Client: The target is a DUF6985 domain-containing protein from Massilia, possibly just one domain of it, and the binder is a 75-residue helical miniprotein.

Target sequence: MTTLTDNIIGELSFNHTWSRPYQICFFDELMDVRLSLAGDETGFIQENQRSAYAHFNANLDFHLKTAEAAIFKYYLSVCYEYRERFGSEFADRMAPIITQEKELKILIKPTTVLIQESFDSDERIVGLLYDCSWDTSLGLAVKFINENIDEVGPQDIIL

Starting binder: MREKVEMFERQTDLLFWKRAEQLAKDLREARRAERAGDADEADIYRFQIRDGLRRAPPRVAIALERRLPEFLASL

Modelled complex:
Amino acid sequence: MTTLTDNIIGELSFNHTWSRPYQICFFDELMDVRLSLAGDETGFIQENQRSAYAHFNANLDFHLKTAEAAIFKYYLSVCYEYRERFGSEFADRMAPIITQEKELKILIKPTTVLIQESFDSDERIVGLLYDCSWDTSLGLAVKFINENIDEVGPQDIIL
Amino acid sequence: MREKVEMFERQTDLLFWKRAEQLAKDLREARRAERAGDADEADIYRFQIRDGLRRAPPRVAIALERRLPEFLASL
Repeated sequence: MTTLTDNIIGELSFNHTWSRPYQICFFDELMDVRLSLAGDETGFIQENQRSAYAHFNANLDFHLKTAEAAIFKYYLSVCYEYRERFGSEFADRMAPIITQEKELKILIKPTTVLIQESFDSDERIVGLLYDCSWDTSLGLAVKFINENIDEVGPQDIIL
Repeated sequence: MREKVEMFERQTDLLFWKRAEQLAKDLREARRAERAGDADEADIYRFQIRDGLRRAPPRVAIALERRLPEFLASL
């Protein structure tokens, strides 16, 4: 198991990404997730990835709450499309109609804070990754660029 | 230029592993439902596997088609 210790991010181990345990607040509940930094096993963390971690971690609770609201808006916009795909038998289980943001708590589960690589040394790219009931194959992600939400959608948007 | 190509290749590999991982979770859920005798639930997860493969981004579609059975067997 390859490991490295970064002065800013801490001790990381490699398994497809450089990762370590991490905690976030999810709908007012502390959750254990993975902090993952894209890269290769023979390379080092990019400076913009360290900067992305530092900026995001400094306002973590704000970004997480902002993401929750954005996911709610996103889900309302795609809910009926997913319901049509499931059909009347499974739509209520997999893609229920909801009216309150807090109802997302039982539909999604945070798994990963991903810090992506970027060609632009001034660009900070962070993704919040979730499992979600309505899309078990592609999942859910909130993509941030320079601490602003750029897109909400399947995890492909950040990968 | 070389650095950009290497980064794109790493991002493609990560996408492959994330997609494979999610499909493996769906397969485990389908098998769990089958063991419990819940054929309808098993069918929805097997649908999600087919649908996920159908929606595979072009850059990983060939790799998923070729390597997914081997990957799922290892999980």

What does the site look like?

Consultant: The binder's first helix runs past target Phe119, Leu159 and the loop around Ser137. Its second helix meets that loop and the target's Arg85, Phe86 and Phe90. All structures and binding effects here are computed by a model, not measured. Each design is compared with the template, the best so far, which is initially the starting binder.

Client: Take binder mutations Leu15Val and Gln22Phe. Leu15 lies against target Asp156 and Leu159, while Gln22 hydrogen-bonds to Asp131 and touches Ser137. Is predicted binding lower or higher?

Consultant: Neither; essentially the same, so the template stays. Val15 keeps only Leu159, and Phe22 spreads over target Ser137, Leu138, Gly139 and Gln155. The broader contact may offset the lost hydrogen bond.

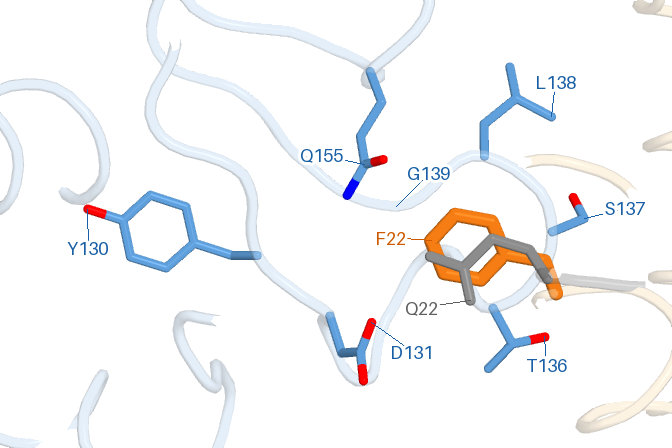
Binder Gln22Phe near target Asp131, Ser137, Leu138 and Gln155, with the old side chain gray, the new one orange and target residues blue. Throughout, dashed lines are the polar contacts of just the one model drawn; the text counts only contacts that most of the models share.

Client: Next are Leu15Glu and Lys18Phe. Both original residues touch target Leu159, and Leu15 also meets Asp156. Does predicted binding survive intact?

Consultant: Yes, intact but no better, so neither is kept. Phe18 reaches target Thr112, Leu129 and Leu159, while Glu15 puts a negative charge beside Asp156. Better packing and charge repulsion may cancel.

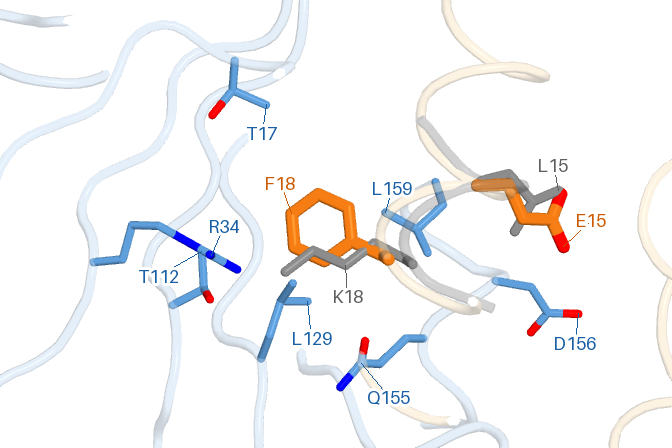
Binder Lys18Phe and Leu15Glu with target Thr112, Leu129, Asp156 and Leu159.

Client: Binder Lys4 rests on target Phe119, and Met7 on Glu117, Ser118 and Phe119. Do Lys4Tyr and Met7His bring about stronger predicted binding?

Consultant: No, it weakens, and both are dropped. Tyr4 still meets Phe119, and His7 hydrogen-bonds to Glu117 but loses Ser118. Hydrogen bonds to target Asp131 and Ser137 also disappear farther away, so two rigid rings may shift how the binder sits.

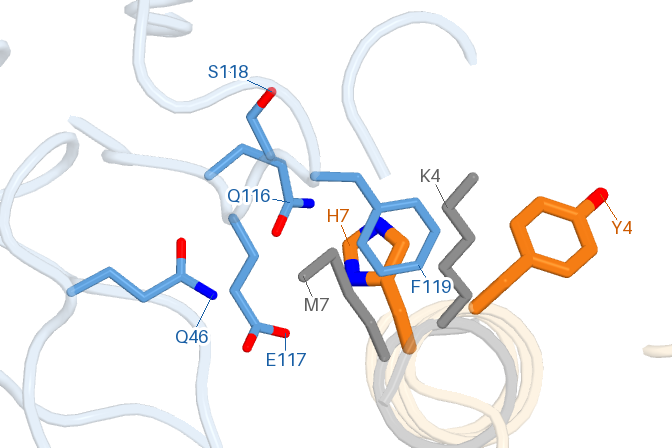
Binder Met7His and Lys4Tyr beside target Glu117, Ser118 and Phe119.

Client: Binder Asp40 touches target Phe90 near the like-charged Glu89, and Met7 has those same three contacts. Would Met7Val with Asp40Met be a predicted gain or loss?

Consultant: Neither one, and the template stands. Val7 keeps target Glu117 and Phe119 but not Ser118. Met40 keeps Phe90 without the repulsion, a relief that seems either minor or offset by Val7.

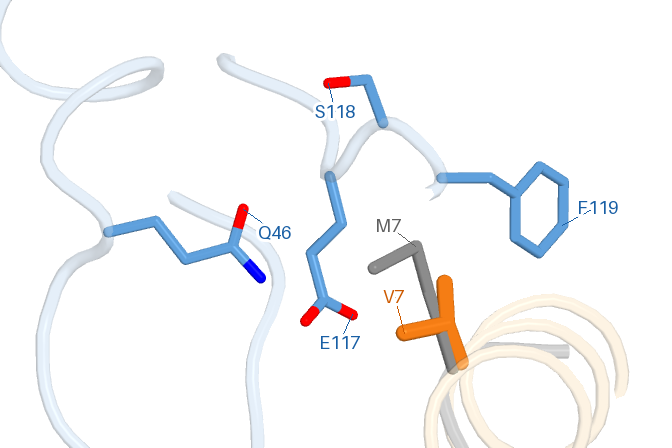
Binder Met7Val beside target Glu117, Ser118 and Phe119.

Client: Now pair Lys18Phe with Gln22Leu. Lys18 touches target Leu159, and Gln22 bonds to Asp131 beside Ser137. Is modelled binding lower or higher?

Consultant: Higher, and this becomes the template. Phe18 covers target Thr112, Leu129 and Leu159, and Leu22 lies against Ser137 and Leu138. One helical turn apart, they probably bury a continuous nonpolar patch, though neither can take the credit alone.

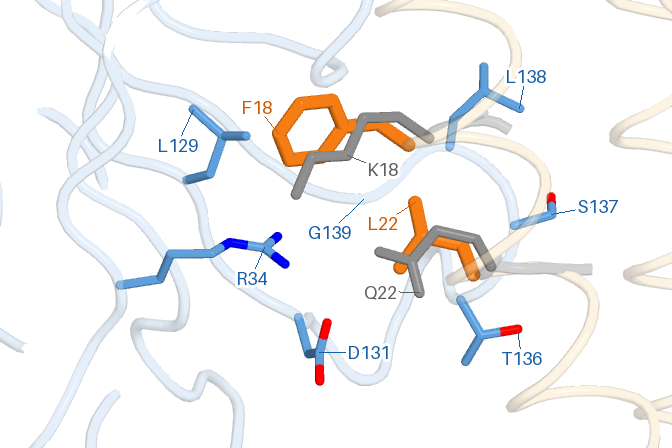
Binder Gln22Leu and Lys18Phe with target Leu129, Asp131, Ser137 and Leu138.

Client: Binder Asp13 has no steady target contact, and Leu22 now touches target Ser137 and Leu138. Does predicted binding survive Asp13Glu and Leu22Gln?

Consultant: Yes, it is about level, and the template keeps Leu22. Glu13 makes no lasting contact either. Gln22 regains its bond to target Asp131 and adds one to the Thr136 backbone, suggesting that polar bonds can substitute for nonpolar contact here.

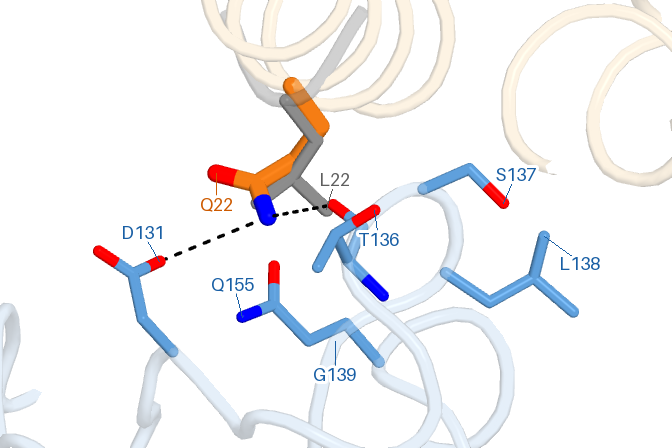
Binder Leu22Gln near target Asp131, Thr136, Ser137 and Leu138.

Client: Binder Lys25 forms a salt bridge with target Asp131. Does Lys25Tyr, with Asp13Leu at that noncontacting position, strengthen predicted binding?

Consultant: No; it matches the template, which stays. Leu13 remains out of contact, and Tyr25 gives up the bridge to lean on target Thr136. That charge pair appears replaceable.

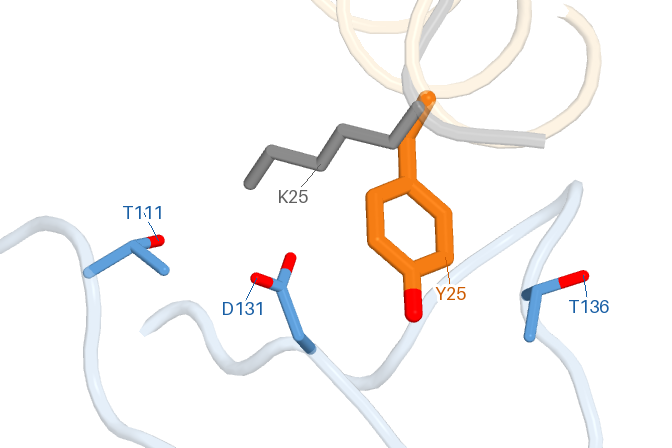
Binder Lys25Tyr near target Asp131 and Thr136.

Client: Binder Gln11 touches target Gln116, and Asp26 hydrogen-bonds to Thr136. Would Gln11Ser with Asp26Glu be a computed gain or loss?

Consultant: Neither, so they are left out. Ser11 loses Gln116 and only grazes target Leu159, while the longer Glu26 bonds to both Thr136 and Ser137. One change may pay for the other.

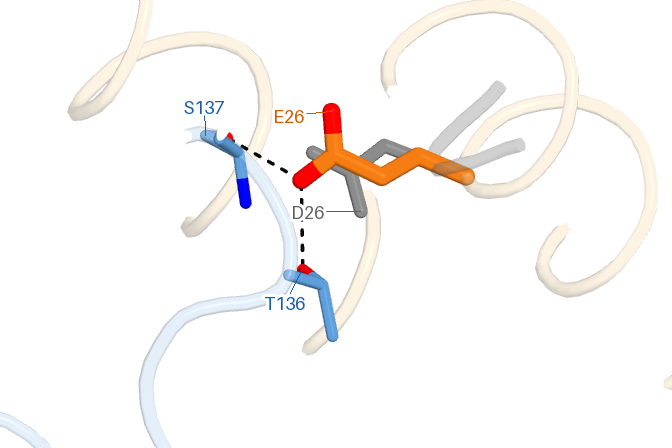
Binder Asp26Glu with target Thr136 and Ser137.

Client: Try Asp26Pro with Glu41His. Asp26 has that bond to target Thr136, and Glu41 forms a salt bridge with target Arg93. Is predicted binding lower or higher?

Consultant: Much lower, and the pair is rejected. Pro26 touches Thr136 without bonding to it, and His41 keeps a hydrogen bond to Arg93 but not the charge pair. Proline lacks the backbone NH a helix needs, so distortion is a plausible cause, although the lost bridge may contribute.

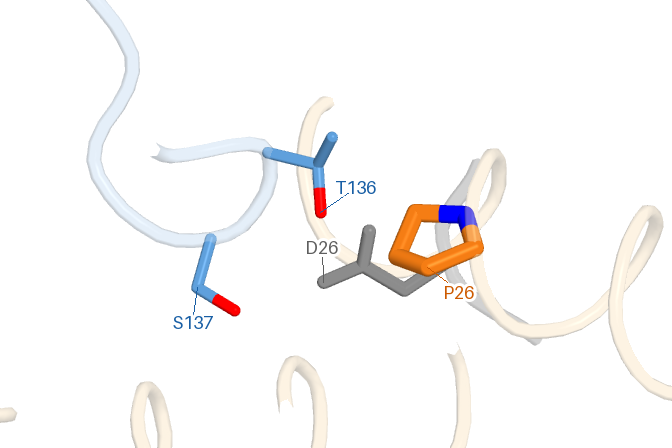
Binder Asp26Pro beside target Thr136 and Ser137.

Client: Binder Arg19 forms a salt bridge with target Asp156, and Arg55 with Asp135; both touch Leu138. Arg55 also bonds to Ser137 and sits near the like-charged target Arg85. Does modelled binding survive Arg19His and Arg55Asp?

Consultant: No, it weakens, so the arginines stay. His19 keeps only Leu138, and Asp55 hardly reaches Arg85. These shorter side chains seem to surrender both bridges with little in return.

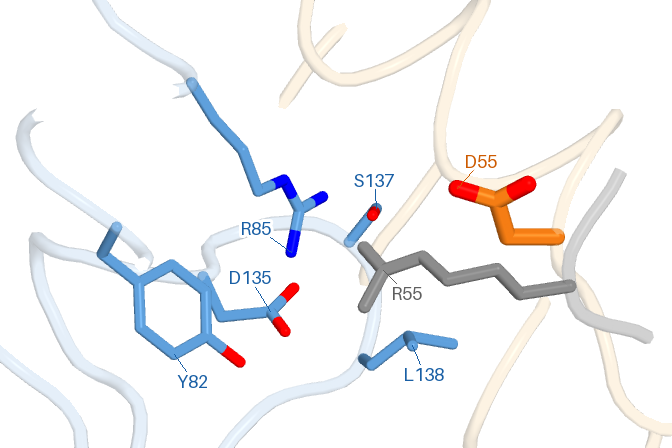
Binder Arg55Asp near target Arg85, Asp135, Ser137 and Leu138.

Client: From the same bridging arginines, do Arg19Trp and Arg55Tyr bring about stronger predicted binding?

Consultant: No, it weakens, and the template is unchanged. Trp19 touches target Leu138 and Tyr55 rests against Arg85. Bulky rings may fit poorly around this largely polar loop, with their packing failing to repay the lost bonds.

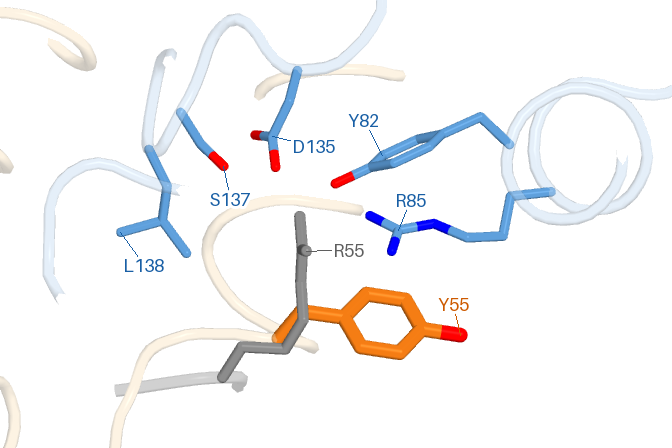
Binder Arg55Tyr near target Arg85, Asp135, Ser137 and Leu138.

Client: Binder Arg10 touches target Gly39 and forms salt bridges with target Asp40 and Glu117. Would Arg10His be a predicted gain or loss alongside Arg55His, which replaces the partner of Asp135?

Consultant: A loss, so neither is adopted. His10 hydrogen-bonds to Glu117 and the Gly39 backbone, while His55 only brushes target Arg85. Binder Lys4 and Met7 lose contacts too, so the start of the helix may loosen, but either mutation could be responsible.

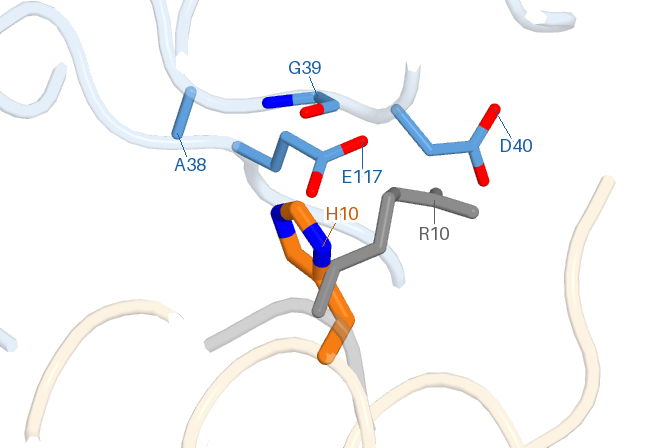
Binder Arg10His with target Gly39, Asp40 and Glu117.

Client: Next are Gln11Arg and Leu23Ile. Gln11 lies against target Gln116, and Leu23 just skims Ser137. Is computed binding lower or higher?

Consultant: Higher, and both enter the template. Arg11 keeps Gln116 and extends to hydrogen-bond with the backbone of target Ile158 and Leu159. Arginine's reach and hydrogen-bond donors probably suit this end of the chain. Ile23 has no steady target contact, though an indirect contribution remains possible.

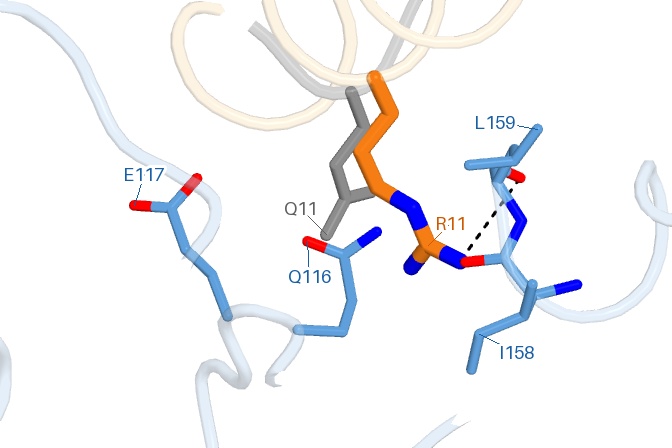
Binder Gln11Arg with target Gln116, Ile158 and Leu159.

Client: Binder Arg10 still pairs with target Asp40 and Glu117, and Tyr45 touches target Met94. Does predicted binding survive Arg10Glu and Tyr45Phe?

Consultant: Yes, intact, though with no gain to carry forward. Glu10 loses both bridges and sits near the like-charged Glu117, while Phe45 leaves Met94 and only skims target Thr136. The contacts don't explain this tolerance, but it suggests those bridges are dispensable.

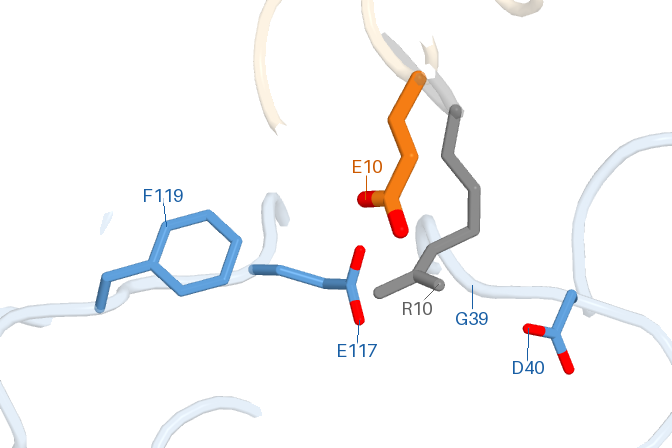
Binder Arg10Glu near target Asp40 and Glu117.

Client: Binder Gly52 makes only slight contact with target Ser137 and Leu138. Does Gly52Tyr, with Arg10Phe replacing that same bridging arginine, strengthen modelled binding?

Consultant: No, it weakens sharply, and both are discarded. Phe10 meets target Ala38 and Gly39, Tyr52 presses on Ser137 and Leu138, and binder Lys4 and Met7 lose contacts. Tyrosine may crowd a space that suits glycine. However, both designs with a ring at position 10 lose the same nearby contacts, so Phe10 may share the blame.

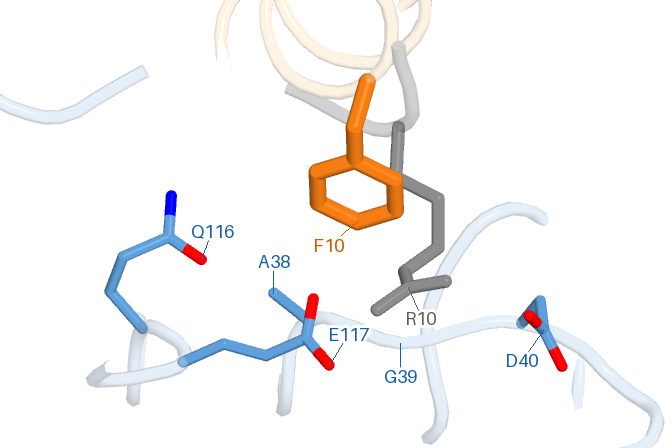
Binder Arg10Phe near target Ala38, Gly39, Asp40 and Glu117.

Client: Binder Arg11 bonds to the backbone of target Ile158 and Leu159, and Leu22 touches Ser137 and Leu138. Would Arg11Gln with Leu22Phe be a predicted gain or loss?

Consultant: Neither one, so the template holds. Gln11 retains only target Gln116, while Phe22 adds Gly139 and Gln155. The larger ring may compensate for the lost bonds, or those bonds may matter less than they seemed to.

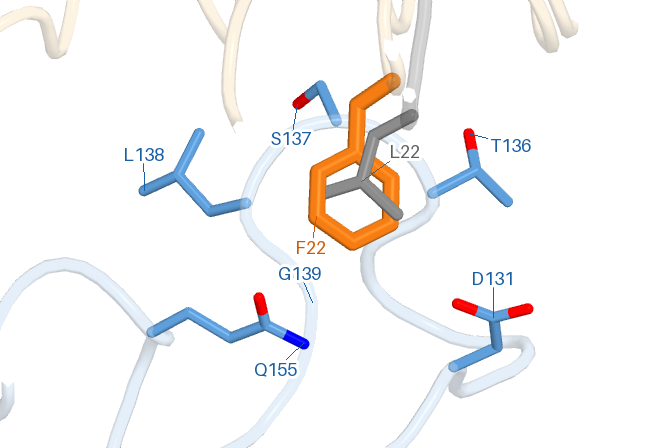
Binder Leu22Phe with target Ser137, Leu138, Gly139 and Gln155.

Client: Binder Lys4 touches target Phe119, and Trp17 rests on and hydrogen-bonds to target His16. Is predicted binding lower or higher after Lys4Val and Trp17Asn?

Consultant: Essentially the same, and neither is kept. Val4 still meets Phe119, and Asn17 preserves both the contact and the bond with His16. Large side chains appear unnecessary at these positions.

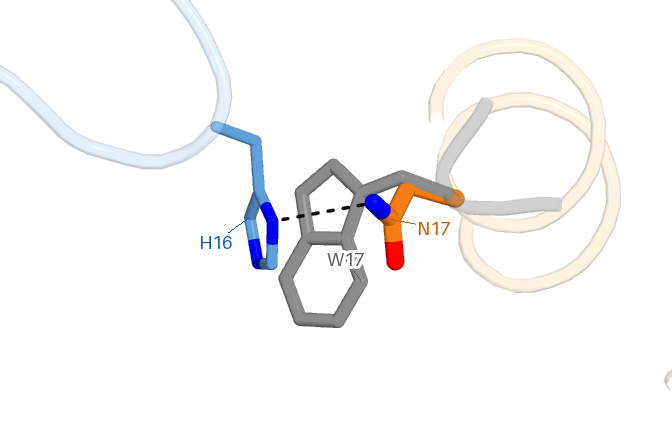
Binder Trp17Asn beside target His16.

Client: Binder Arg19 still pairs with target Asp156, and Arg55 with Asp135 near Arg85. Does computed binding survive Arg19Gln and Arg55Gln?

Consultant: Yes, and it improves, making this the template. Gln19 hydrogen-bonds to the target Ser137 backbone, and Gln55 lies against Arg85. Binder Asp26 also gains a bond to that backbone and Phe47 meets target Arg85 and Phe86, although Arg11 loses its Ile158 bond.

Relieving repulsion from Arg85 can't be the whole explanation, since the other replacements at 55 do that too. Flexible, neutral glutamines may let the helices settle around the loop in a way that rings and aspartate don't. Their separate contributions are unknown.

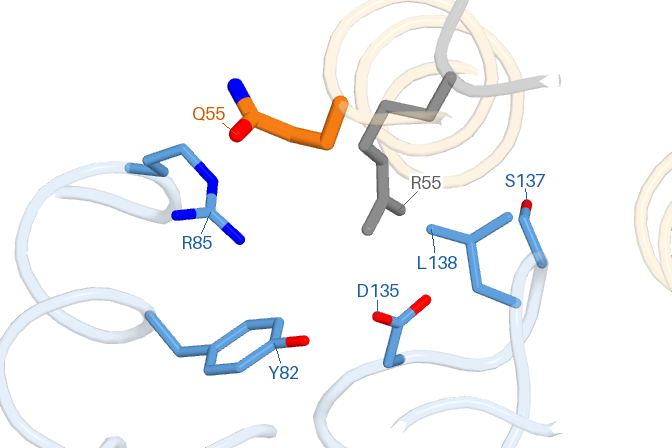
Binder Arg55Gln near target Arg85, Asp135, Ser137 and Leu138.

Client: Which design is best overall?

Consultant: That one. It carries Gln11Arg, Lys18Phe, Arg19Gln, Gln22Leu, Leu23Ile and Arg55Gln, and is predicted to bind far better than the start, with a confidently modelled interface.

Final binder: MREKVEMFERRTDLLFWFQAELIAKDLREARRAERAGDADEADIYRFQIRDGLRQAPPRVAIALERRLPEFLASL

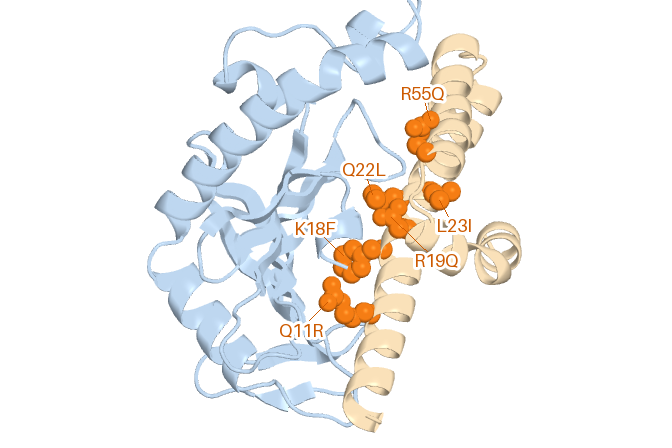
The whole final complex, with the target pale blue, the binder pale orange and side chains that differ from the start as orange spheres.

Client: What does this target want from a binder?

Consultant: The predictions favor nonpolar contact around target Leu129 and Leu159, supplied by binder Phe18 with Leu14 and Leu15. On the second helix, binder Ile44 and Phe47 cover target Phe86, though neither is varied here.

Around the target's Thr136 to Leu138 loop, they favor hydrogen bonding from binder Gln19, Asp26 and Gln48, with neutral Gln55 against target Arg85. Position 22 accepts leucine, phenylalanine or glutamine, and arginine at 11 can reach the target Leu159 backbone. Binder positions 13, 17 and 25 tolerate the changes tried, and a salt bridge alone is a poor guide to predicted strength.

Because the mutations come in pairs, the warnings are inferences. The predictions disfavor rings at binder 19 and 55, aspartate at 55, rings at 4 and 7 together, and above all Pro26 with His41 or Tyr52 with Phe10.